# Nanobody variants against a bacterial DUF86 domain-containing protein

Target sequence: MILLTKLDSLQRCLARIVSKIPPGVEMLQRDLDLQDIIALNLERAVQVCVDIAAHVVAEFNTPAPATMAEGFDRLQELGVIAEETALRMKNAVGFRNISVHEYQKIDWLIVYRIITEHLDDFKDFARQVLDWSNDGDRNA

Starting nanobody, numbered sequentially along the chain: EVQLVESGGGLVQTGDSLRLSCAASGSTSGIRIMAWFRQAPGKQRELVARVNRSGSTLYADFAKVRFTISRDTAKQTVYLQMSSLRPEDTAVYYCAVIYGKDLYWGQGTQVTVSS

The two are predicted to dock like this:
């Protein structure tokens, strides 16, 4: 239930981003409102994925992750997600950390590449976690 | 509480096939997921494939075409069929199960693929 609520939140963030992808990077570079909508929802999508990872790790008898990136490493070590998915999600955390600290220096060419070429990384993560959660019976 | 017995490893040549198996014994009714991991020298242990109770699978990219995981729920046994083996598949292969809140490991079986 809590996991499904988090997955739904992720889907809404991704849908908002997709609805706002402009025809070219030039429009993103000059439209401050579009910048704010896309950056906010991308940051939220990353944060929800970090929250999902922490939630899933907490179901195991293992130490809590110390960092956002470590949560994805733990999911990979536990077999919940594949190694390539863990790497892609850690890259997303790296971008999110830069964008939070240096918002005025955000490279919108990189953001445009993420929203046009890498949103599937979030969808792949969600699918792997959902498949893990749908093993038929979490308590049996 | 759960014990895992692996078999099927060995020395093979490039292009060969090999089938690993792992039987779970003890309190097996709580096993949710059965999996194979591998660890090559100097590398981190990585998921090869996992299978849940309903038969749904996840494969690492390197395994998706050449390897097949399967599960016999009645015997609580998991298999890894490896085809078209390459020297880079050389590793210790570990059986793993998720039981309740814990991940249990087998002892590992060596697979060595000569060129």
């Amino acid at each position: 239930m809590i996991l499904l609520t988090k997955l739904d939140s992720l889907q809404r963030c991704l849908a908002r981003i997709v609805s706002k992808i402009p025809p070219g990077v030039e429009m993103l570079q000059r439209d401050l409102d579009l910048q704010d909508i896309i950056a906010l929802n991308l940051e939220r999508a990353v944060q929800v994925c970090v929250d999902i990872a922490a939630h899933v790790v907490a179901e195991f008898n293992t130490p809590a992750p110390a960092t956002m990136a470590e949560g994805f490493d733990r999911l990979q070590e536990l077999g919940v997600i594949a190694e390539e998915t863990a790497l892609r999600m850690k890259n997303a955390v790296g971008f999110r950390n830069i964008s939070v600290h240096e918002y005025q220096k955000i490279d919108w060419l990189i953001v445009y590449r993420i929203i046009t070429e890498h949103l599937d990384d979030f969808k792949d993560f969600a699918r792997q976690v959902l498949d893990w959660s749908n093993d038929g019976d979490r308590n049996a | 509480e759960v014990q895992l017995v692996e078999s099927g490893g060995g020395l093979v040549q490039t292009g060969d096939s090999l089938r690993l198996s792992c039987a779970a014994s003890g309190s097996t009714s709580g096993i949710r997921i059965m999996a194979w991991f591998r660890q090559a020298p100097g590398k981190q242990r990585e998921l090869v494939a996992r299978v849940n109770r309903s038969g749904s699978t996840l494969y690492a990219d390197f395994a998706k075409v050449r390897f097949t995981i399967s599960r016999d729920t009645a015997k609580q046994t998991v298999y890894l069929q490896m085809s078209s083996l390459r020297p880079e598949d050389t590793a210790v292969y570990y059986c793993a199960v998720i039981y309740g809140k814990d991940l249990y490991w087998g002892q590992g079986t060596q697979v060595t693929v000569s060129s």

All structures and binding effects here are computational predictions, with no experimental measurement behind them.

## R50E and Y59W

The predicted verdict on R50E with Y59W is greatly reduced binding. In CDR2, Arg50 hydrogen-bonds to the backbone of target Gly79, Val80 and Gln128, forms a salt bridge with Asp131 and rests against Trp132. The binder's Tyr59 only grazes target Glu84. The variant has no reliable pose. Reversing the charge beside Asp131 is a plausible cause, but the two changes cannot be separated.

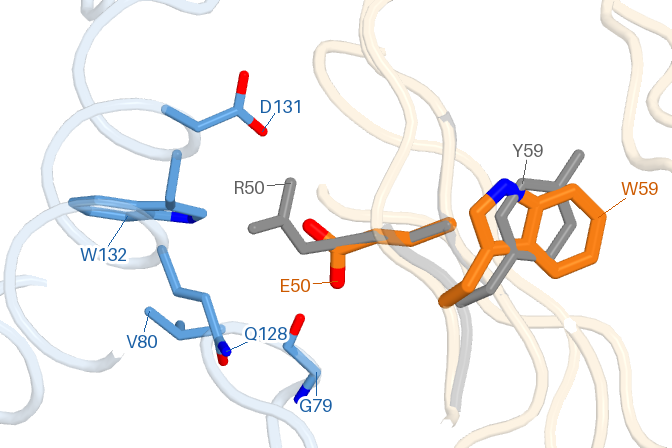
R50E and Y59W laid onto the earlier pose near target Gly79, Asp131 and Trp132, with old side chains gray, new ones orange and target residues blue. In every panel, a dashed line is a polar contact in that particular model; the text follows the consensus of the predictions, so the two can differ.

## I33R

Flagging I33R: probably far tighter than the running best. Ile33 in CDR1 simply leans on target Trp132. Arginine keeps that contact and adds a hydrogen bond to the tryptophan's backbone, likely because it combines a long aliphatic stem with a hydrogen-donating tip. I33R is carried forward.

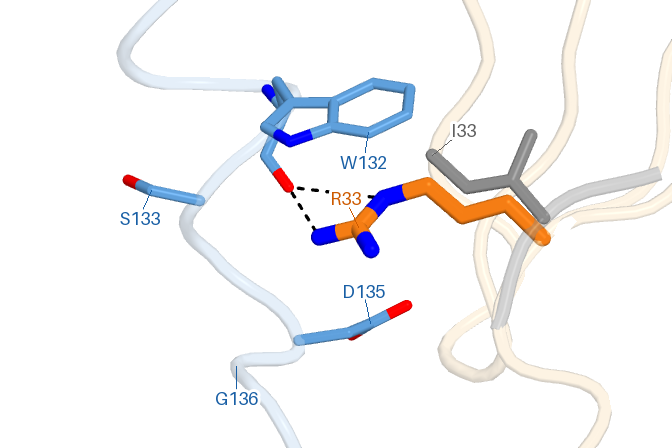
I33R beside target Trp132 and Asp135.

## I98Y

When I98Y is applied, binding should strengthen. Ile98 in CDR3 touches target Phe60 and Trp132. Tyrosine does too, while also hydrogen-bonding to the backbone of Leu78, so its ring and hydroxyl both seem useful. The binder's Phe37 gains contact with target Leu78, and its Arg53 with Gly136, although its Asn52 loses a hydrogen bond to the Asp131 backbone. I98Y joins the running best.

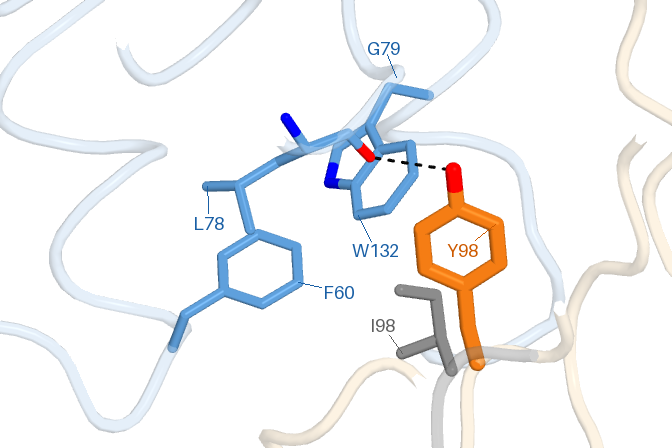
I98Y with target Phe60, Leu78 and Trp132.

## L103W

For L103W, the computed verdict is sharply reduced binding. Leu103 in CDR3 sits against target Leu78. Tryptophan reaches Trp132 and hydrogen-bonds to the Leu78 backbone, but the binder's Tyr98 loses its own bond there. Binder Phe37 also parts from target Leu78, and Lys101 from target Glu59. The bulky ring appears to disturb its neighbors, so Leu103 stays.

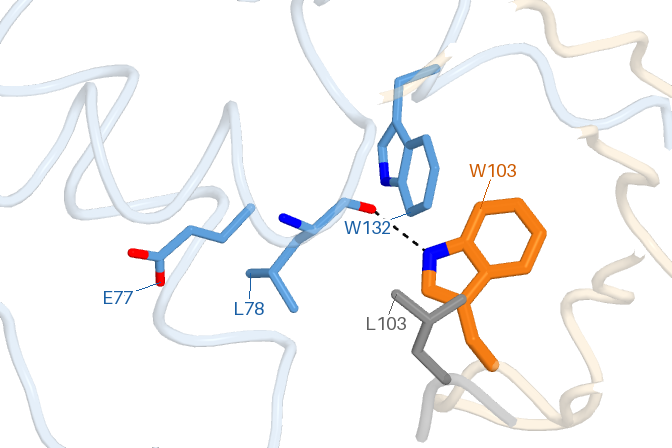
L103W near target Glu77, Leu78 and Trp132.

## Y98W and K101I

Y98W with K101I is predicted to be far looser than the running best. Trp98 retains target Trp132 but gives up Phe60 and the hydrogen bond to Leu78. Lys101, also in CDR3, lies along target Glu59, Phe60 and Asn61, bonding backbone to backbone with the last; isoleucine merely brushes them. Binder Arg32 also loses a salt bridge to target Asp137. Either change could be responsible, and neither is kept.

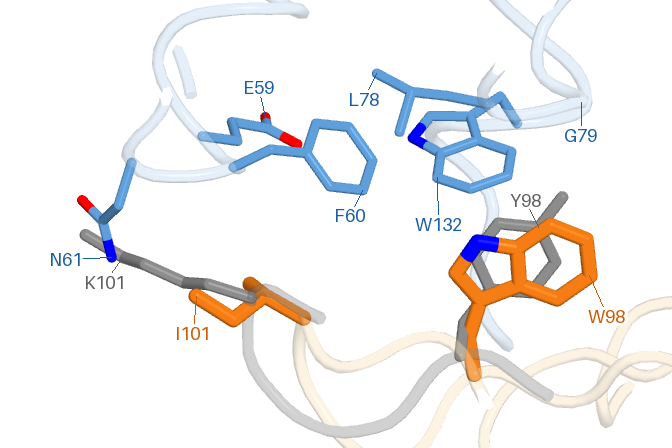
Y98W and K101I with target Glu59, Phe60, Asn61, Leu78 and Trp132.

## R33S

With R33S applied, binding is expected to weaken. In the running best, Arg33 touches target Asp135 as well as Trp132. Serine hydrogen-bonds to Asp135 but loses Trp132, probably for lack of reach. The binder's Arg32 moves against Trp132 and its Arg53 bonds to the Asp135 backbone, apparently without making up the difference. Arg33 remains.

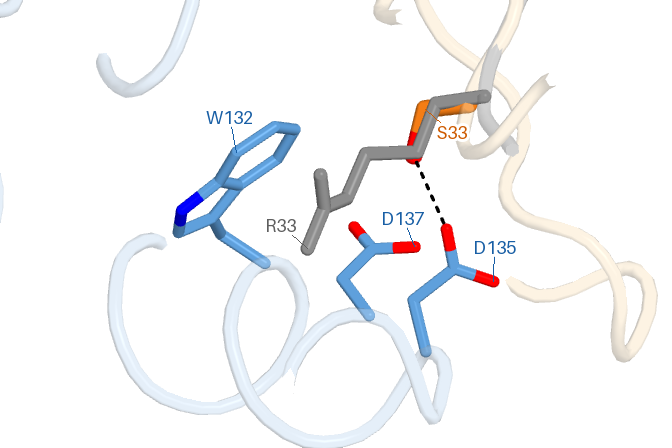
R33S near target Trp132, Asp135 and Asp137.

## R33Y and R50L

The modelled verdict on R33Y with R50L is much poorer binding. Both binder arginines engage target Trp132, and Arg50 also supplies the Asp131 salt bridge and bonds to the target backbone. Without them, no dependable pose emerges. Removing positive charge from this acidic surface may be the problem, though this variant cannot apportion the loss. Both changes are dropped.

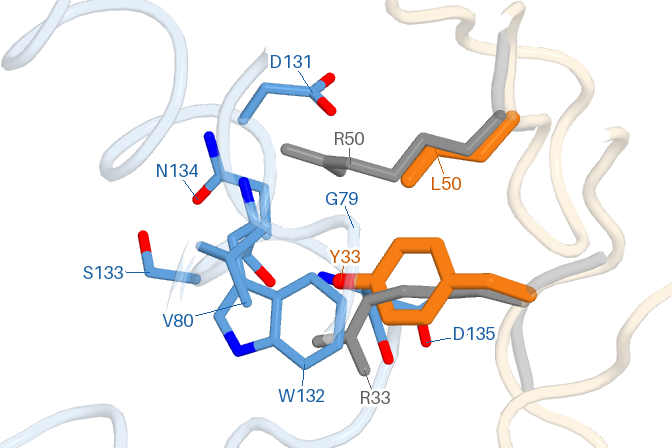
R33Y and R50L laid onto the earlier pose, near target Gly79, Asp131, Trp132 and Asp135.

## S56N

Flagging S56N: probably indistinguishable from the running best in affinity. Ser56 in CDR2 hydrogen-bonds to target Asp131, whereas asparagine hardly reaches it. That suggests the bond contributes little, as often happens when water can compete for the same groups. The running best is unchanged.

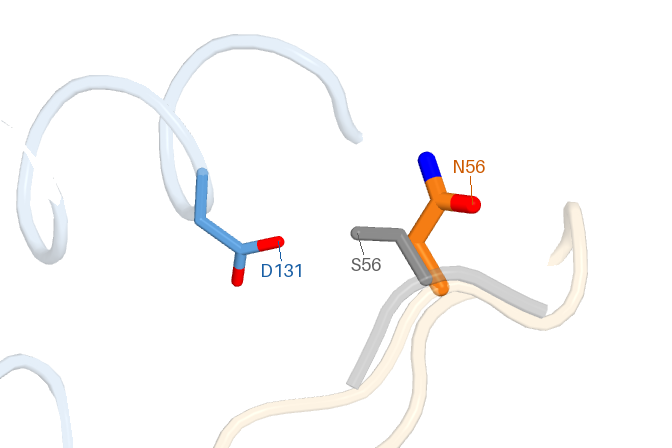
S56N beside target Asp131.

## S56L and L58Y

When S56L and L58Y are applied together, binding should tighten. Leu56 trades serine's hydrogen bond to target Asp131 for contact with Asp135. At position 58, also in CDR2, leucine's contact with target Gln128 gives way to tyrosine lying against Asp131.

The binder's Arg50 switches its salt bridge from Asp131 to Asp135 and releases the Val80 and Gln128 backbones, while its Asn52 gains a bond to the Asp135 backbone. CDR2 seems to settle more favorably along this target helix. Neither change can claim the gain alone, and both are carried forward.

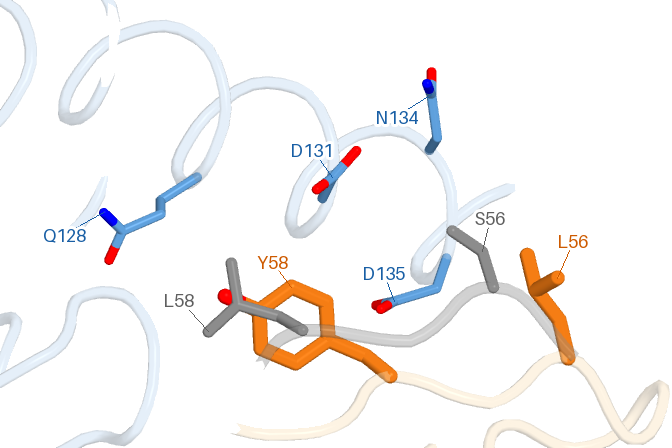
S56L and L58Y with target Gln128, Asp131 and Asp135.

## R33W

The verdict on R33W is a predicted reduction in binding. Arg33 now has a salt bridge to target Asp135 alongside its bond to the Trp132 backbone. Tryptophan covers both residues but makes neither polar link. Binder Arg50 and Leu56 also lose their hold on Asp135, although Arg32 picks up a salt bridge there. Coverage alone seems insufficient, and arginine stays.

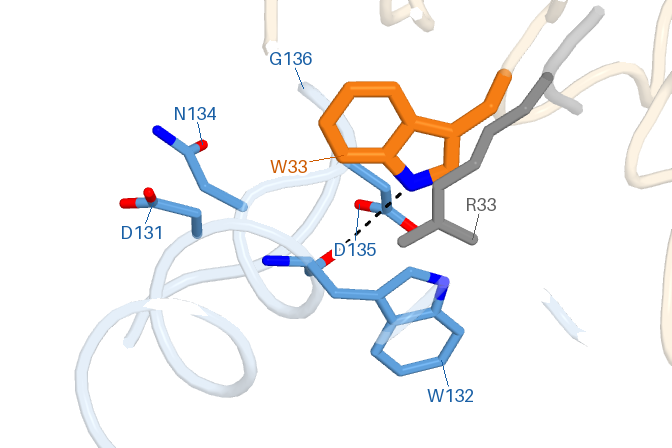
R33W among target Asp131, Trp132, Asp135 and Gly136.

## R33V

R33V comes out far looser than the running best in the prediction. Valine only skims target Asp135, leaving none of arginine's links to Trp132, and binder Leu56 slips off Asp135. A short, nonpolar side chain presumably offers neither the reach nor the hydrogen bonding this spot favors. It is set aside.

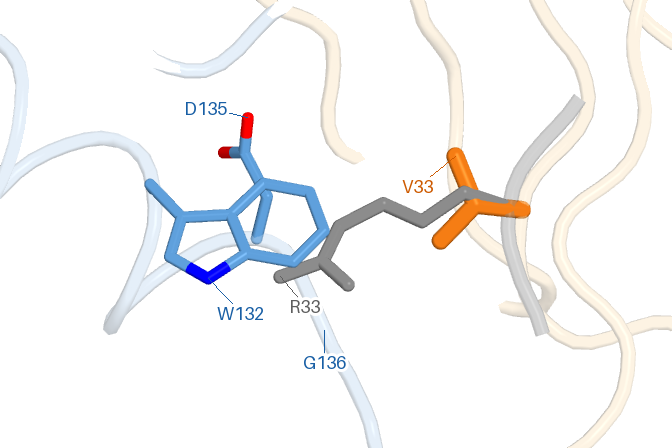
R33V near target Trp132, Asp135 and Gly136.

## R33Y

When R33Y is applied by itself, binding should weaken. Tyrosine hydrogen-bonds to target Trp132 and touches Asp135 and Gly136, but cannot replace arginine's salt bridge. Binder Asn52 loses its bond to the Asp135 backbone, Leu56 loses contact with that residue, and Arg32 ends up against the like-charged target Arg138. These shifts may all contribute, and the change is not kept.

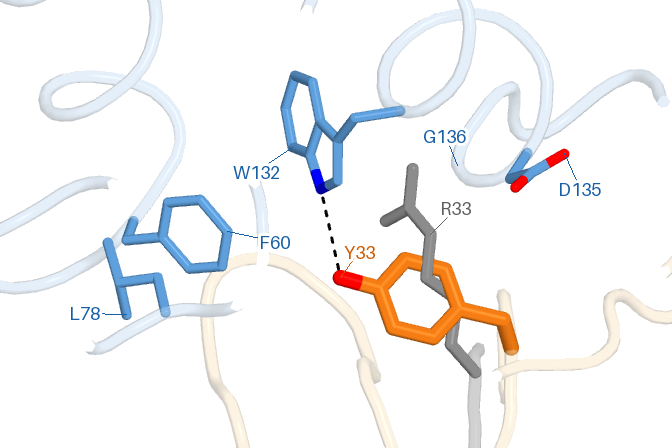
R33Y with target Trp132, Asp135 and Gly136.

## R32A and R33Y

The computed verdict on R32A with R33Y is greatly reduced binding. Tyr33 makes the same contacts as it does alone. In CDR1, Arg32 has only a glancing contact with target Asn139, while alanine sits against Gly136. The binder's Tyr98 moves its hydrogen bond from the target's Leu78 backbone to that of Glu59. Since R33Y alone costs less, R32A appears to add to the loss, which Arg32's faint contact does not explain. Both arginines stay.

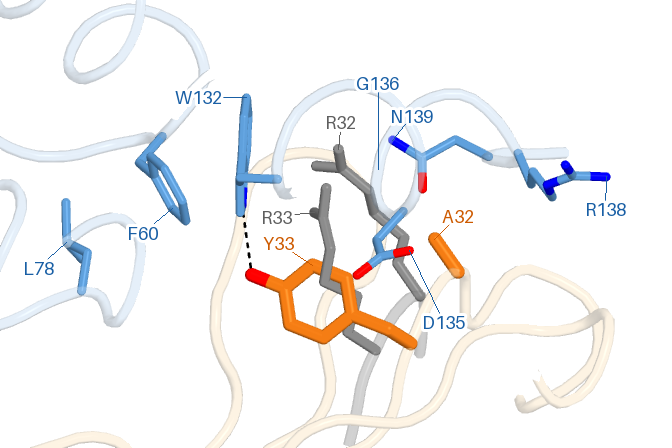
R32A and R33Y near target Trp132, Asp135, Gly136 and Asn139.

## R33D and N52Q

Flagging R33D with N52Q: probably much looser than the running best. Asp33 finds a salt bridge with target Arg138, but abandons Trp132 and sits near the negative Asp135 and Asp137. In CDR2, glutamine shifts Asn52's hydrogen bond from the target's Asp135 backbone to that of Gly136. Binder Arg50 also loses its salt bridge. Repulsion is a likely factor, though N52Q may share the blame. Neither change is retained.

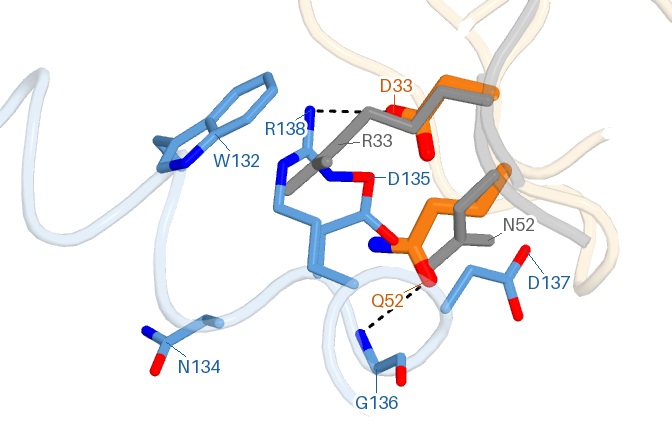
R33D and N52Q with target Trp132, Asp135, Gly136, Asp137 and Arg138.

## Y58N and D102Q

With Y58N and D102Q applied, binding should persist about unchanged. Asn58 only brushes target Asp131 and Asp135, where tyrosine rests firmly on Asp131. In CDR3, Gln102 gives up Asp102's hydrogen bond to target Asn61. Both contacts look dispensable, unless the changes offset each other. The running best stands.

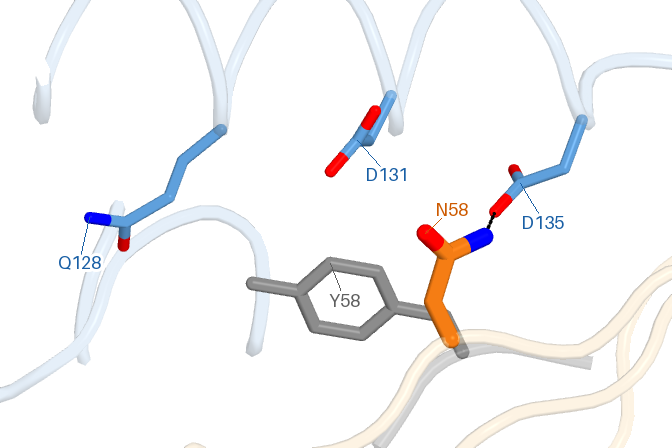
Y58N near target Gln128, Asp131 and Asp135.

## L103M

The predicted verdict on L103M is essentially unchanged binding. Methionine nestles against target Leu78 just as leucine does. Taken with the tryptophan result, this suggests room for a moderate, flexible hydrophobic side chain but not a large ring. Leu103 is kept.

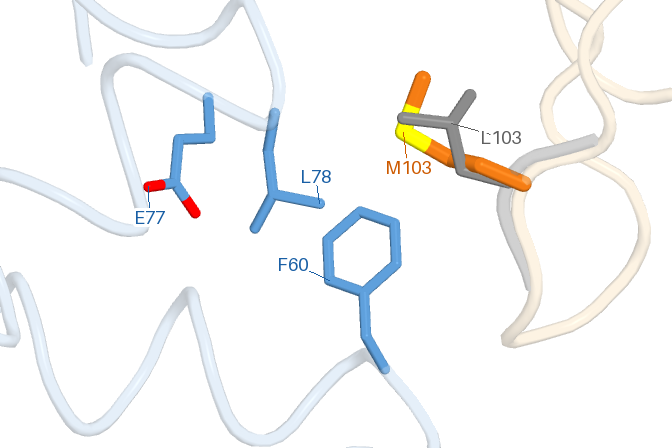
L103M with target Phe60, Glu77 and Leu78.

## R33L

R33L is expected to bind far more loosely than the running best. Leucine makes no lasting contact with the target, so arginine's links to Trp132 and Asp135 vanish. Like isoleucine and valine, it has no polar group, which probably makes it a poor match here. The change is dropped.

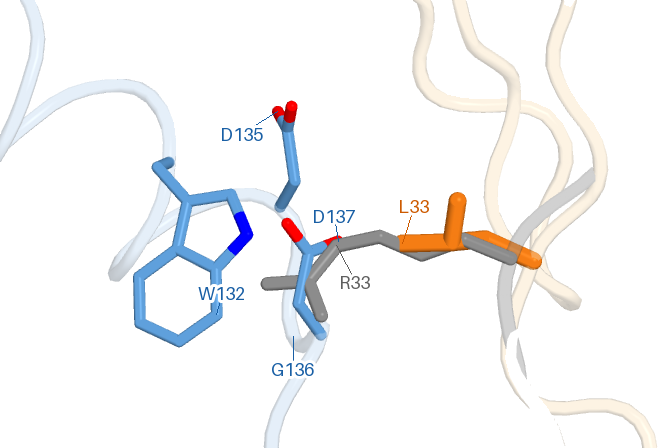
R33L near target Trp132, Asp135 and Asp137.

## The overall best design

The best design carries I33R, S56L, L58Y and I98Y. It has a confidently modelled interface and is predicted to bind far better than the starting nanobody.

Final sequence: EVQLVESGGGLVQTGDSLRLSCAASGSTSGIRRMAWFRQAPGKQRELVARVNRSGLTYYADFAKVRFTISRDTAKQTVYLQMSSLRPEDTAVYYCAVYYGKDLYWGQGTQVTVSS

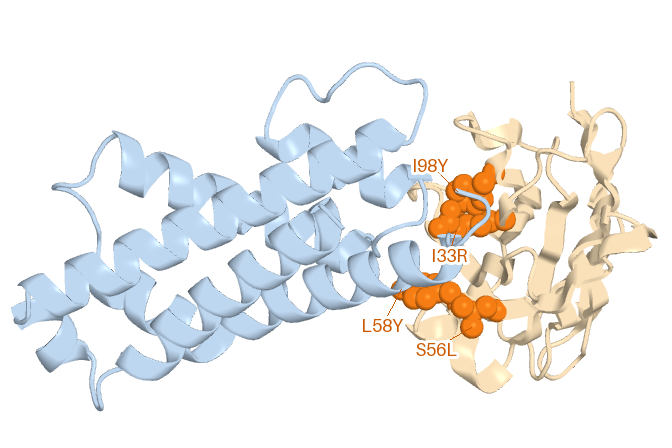
The final complex, with the target pale blue, the binder pale orange and side chains that differ from the start as orange spheres.

## What this target wants from a binder

The predictions favor long, positive side chains facing the target's Trp132 and Asp135. Arginine at binder position 33 is the clearest preference, combining contact, a backbone hydrogen bond and a salt bridge. Serine, tyrosine and tryptophan fall short, and isoleucine, valine and leucine fall far short. Arg50 looks worth preserving too, although it is only ever replaced alongside another change.

Around target Phe60 and Leu78, the models favor tyrosine at binder position 98, whose ring meets the aromatic residues while its hydroxyl can reach the backbone, and leucine or methionine at 103. Binder Asn52 and Lys101 add hydrogen bonds to the target backbone, while framework Phe37 and Leu47 rest on Gly79. Leu56 and Tyr58 help as a pair, though positions 56, 58 and 102 appear fairly tolerant.

The predictions argue against acidic residues facing the target's aspartates, purely aliphatic residues at binder position 33, and bulk at 103 that costs Tyr98 its hydrogen bond.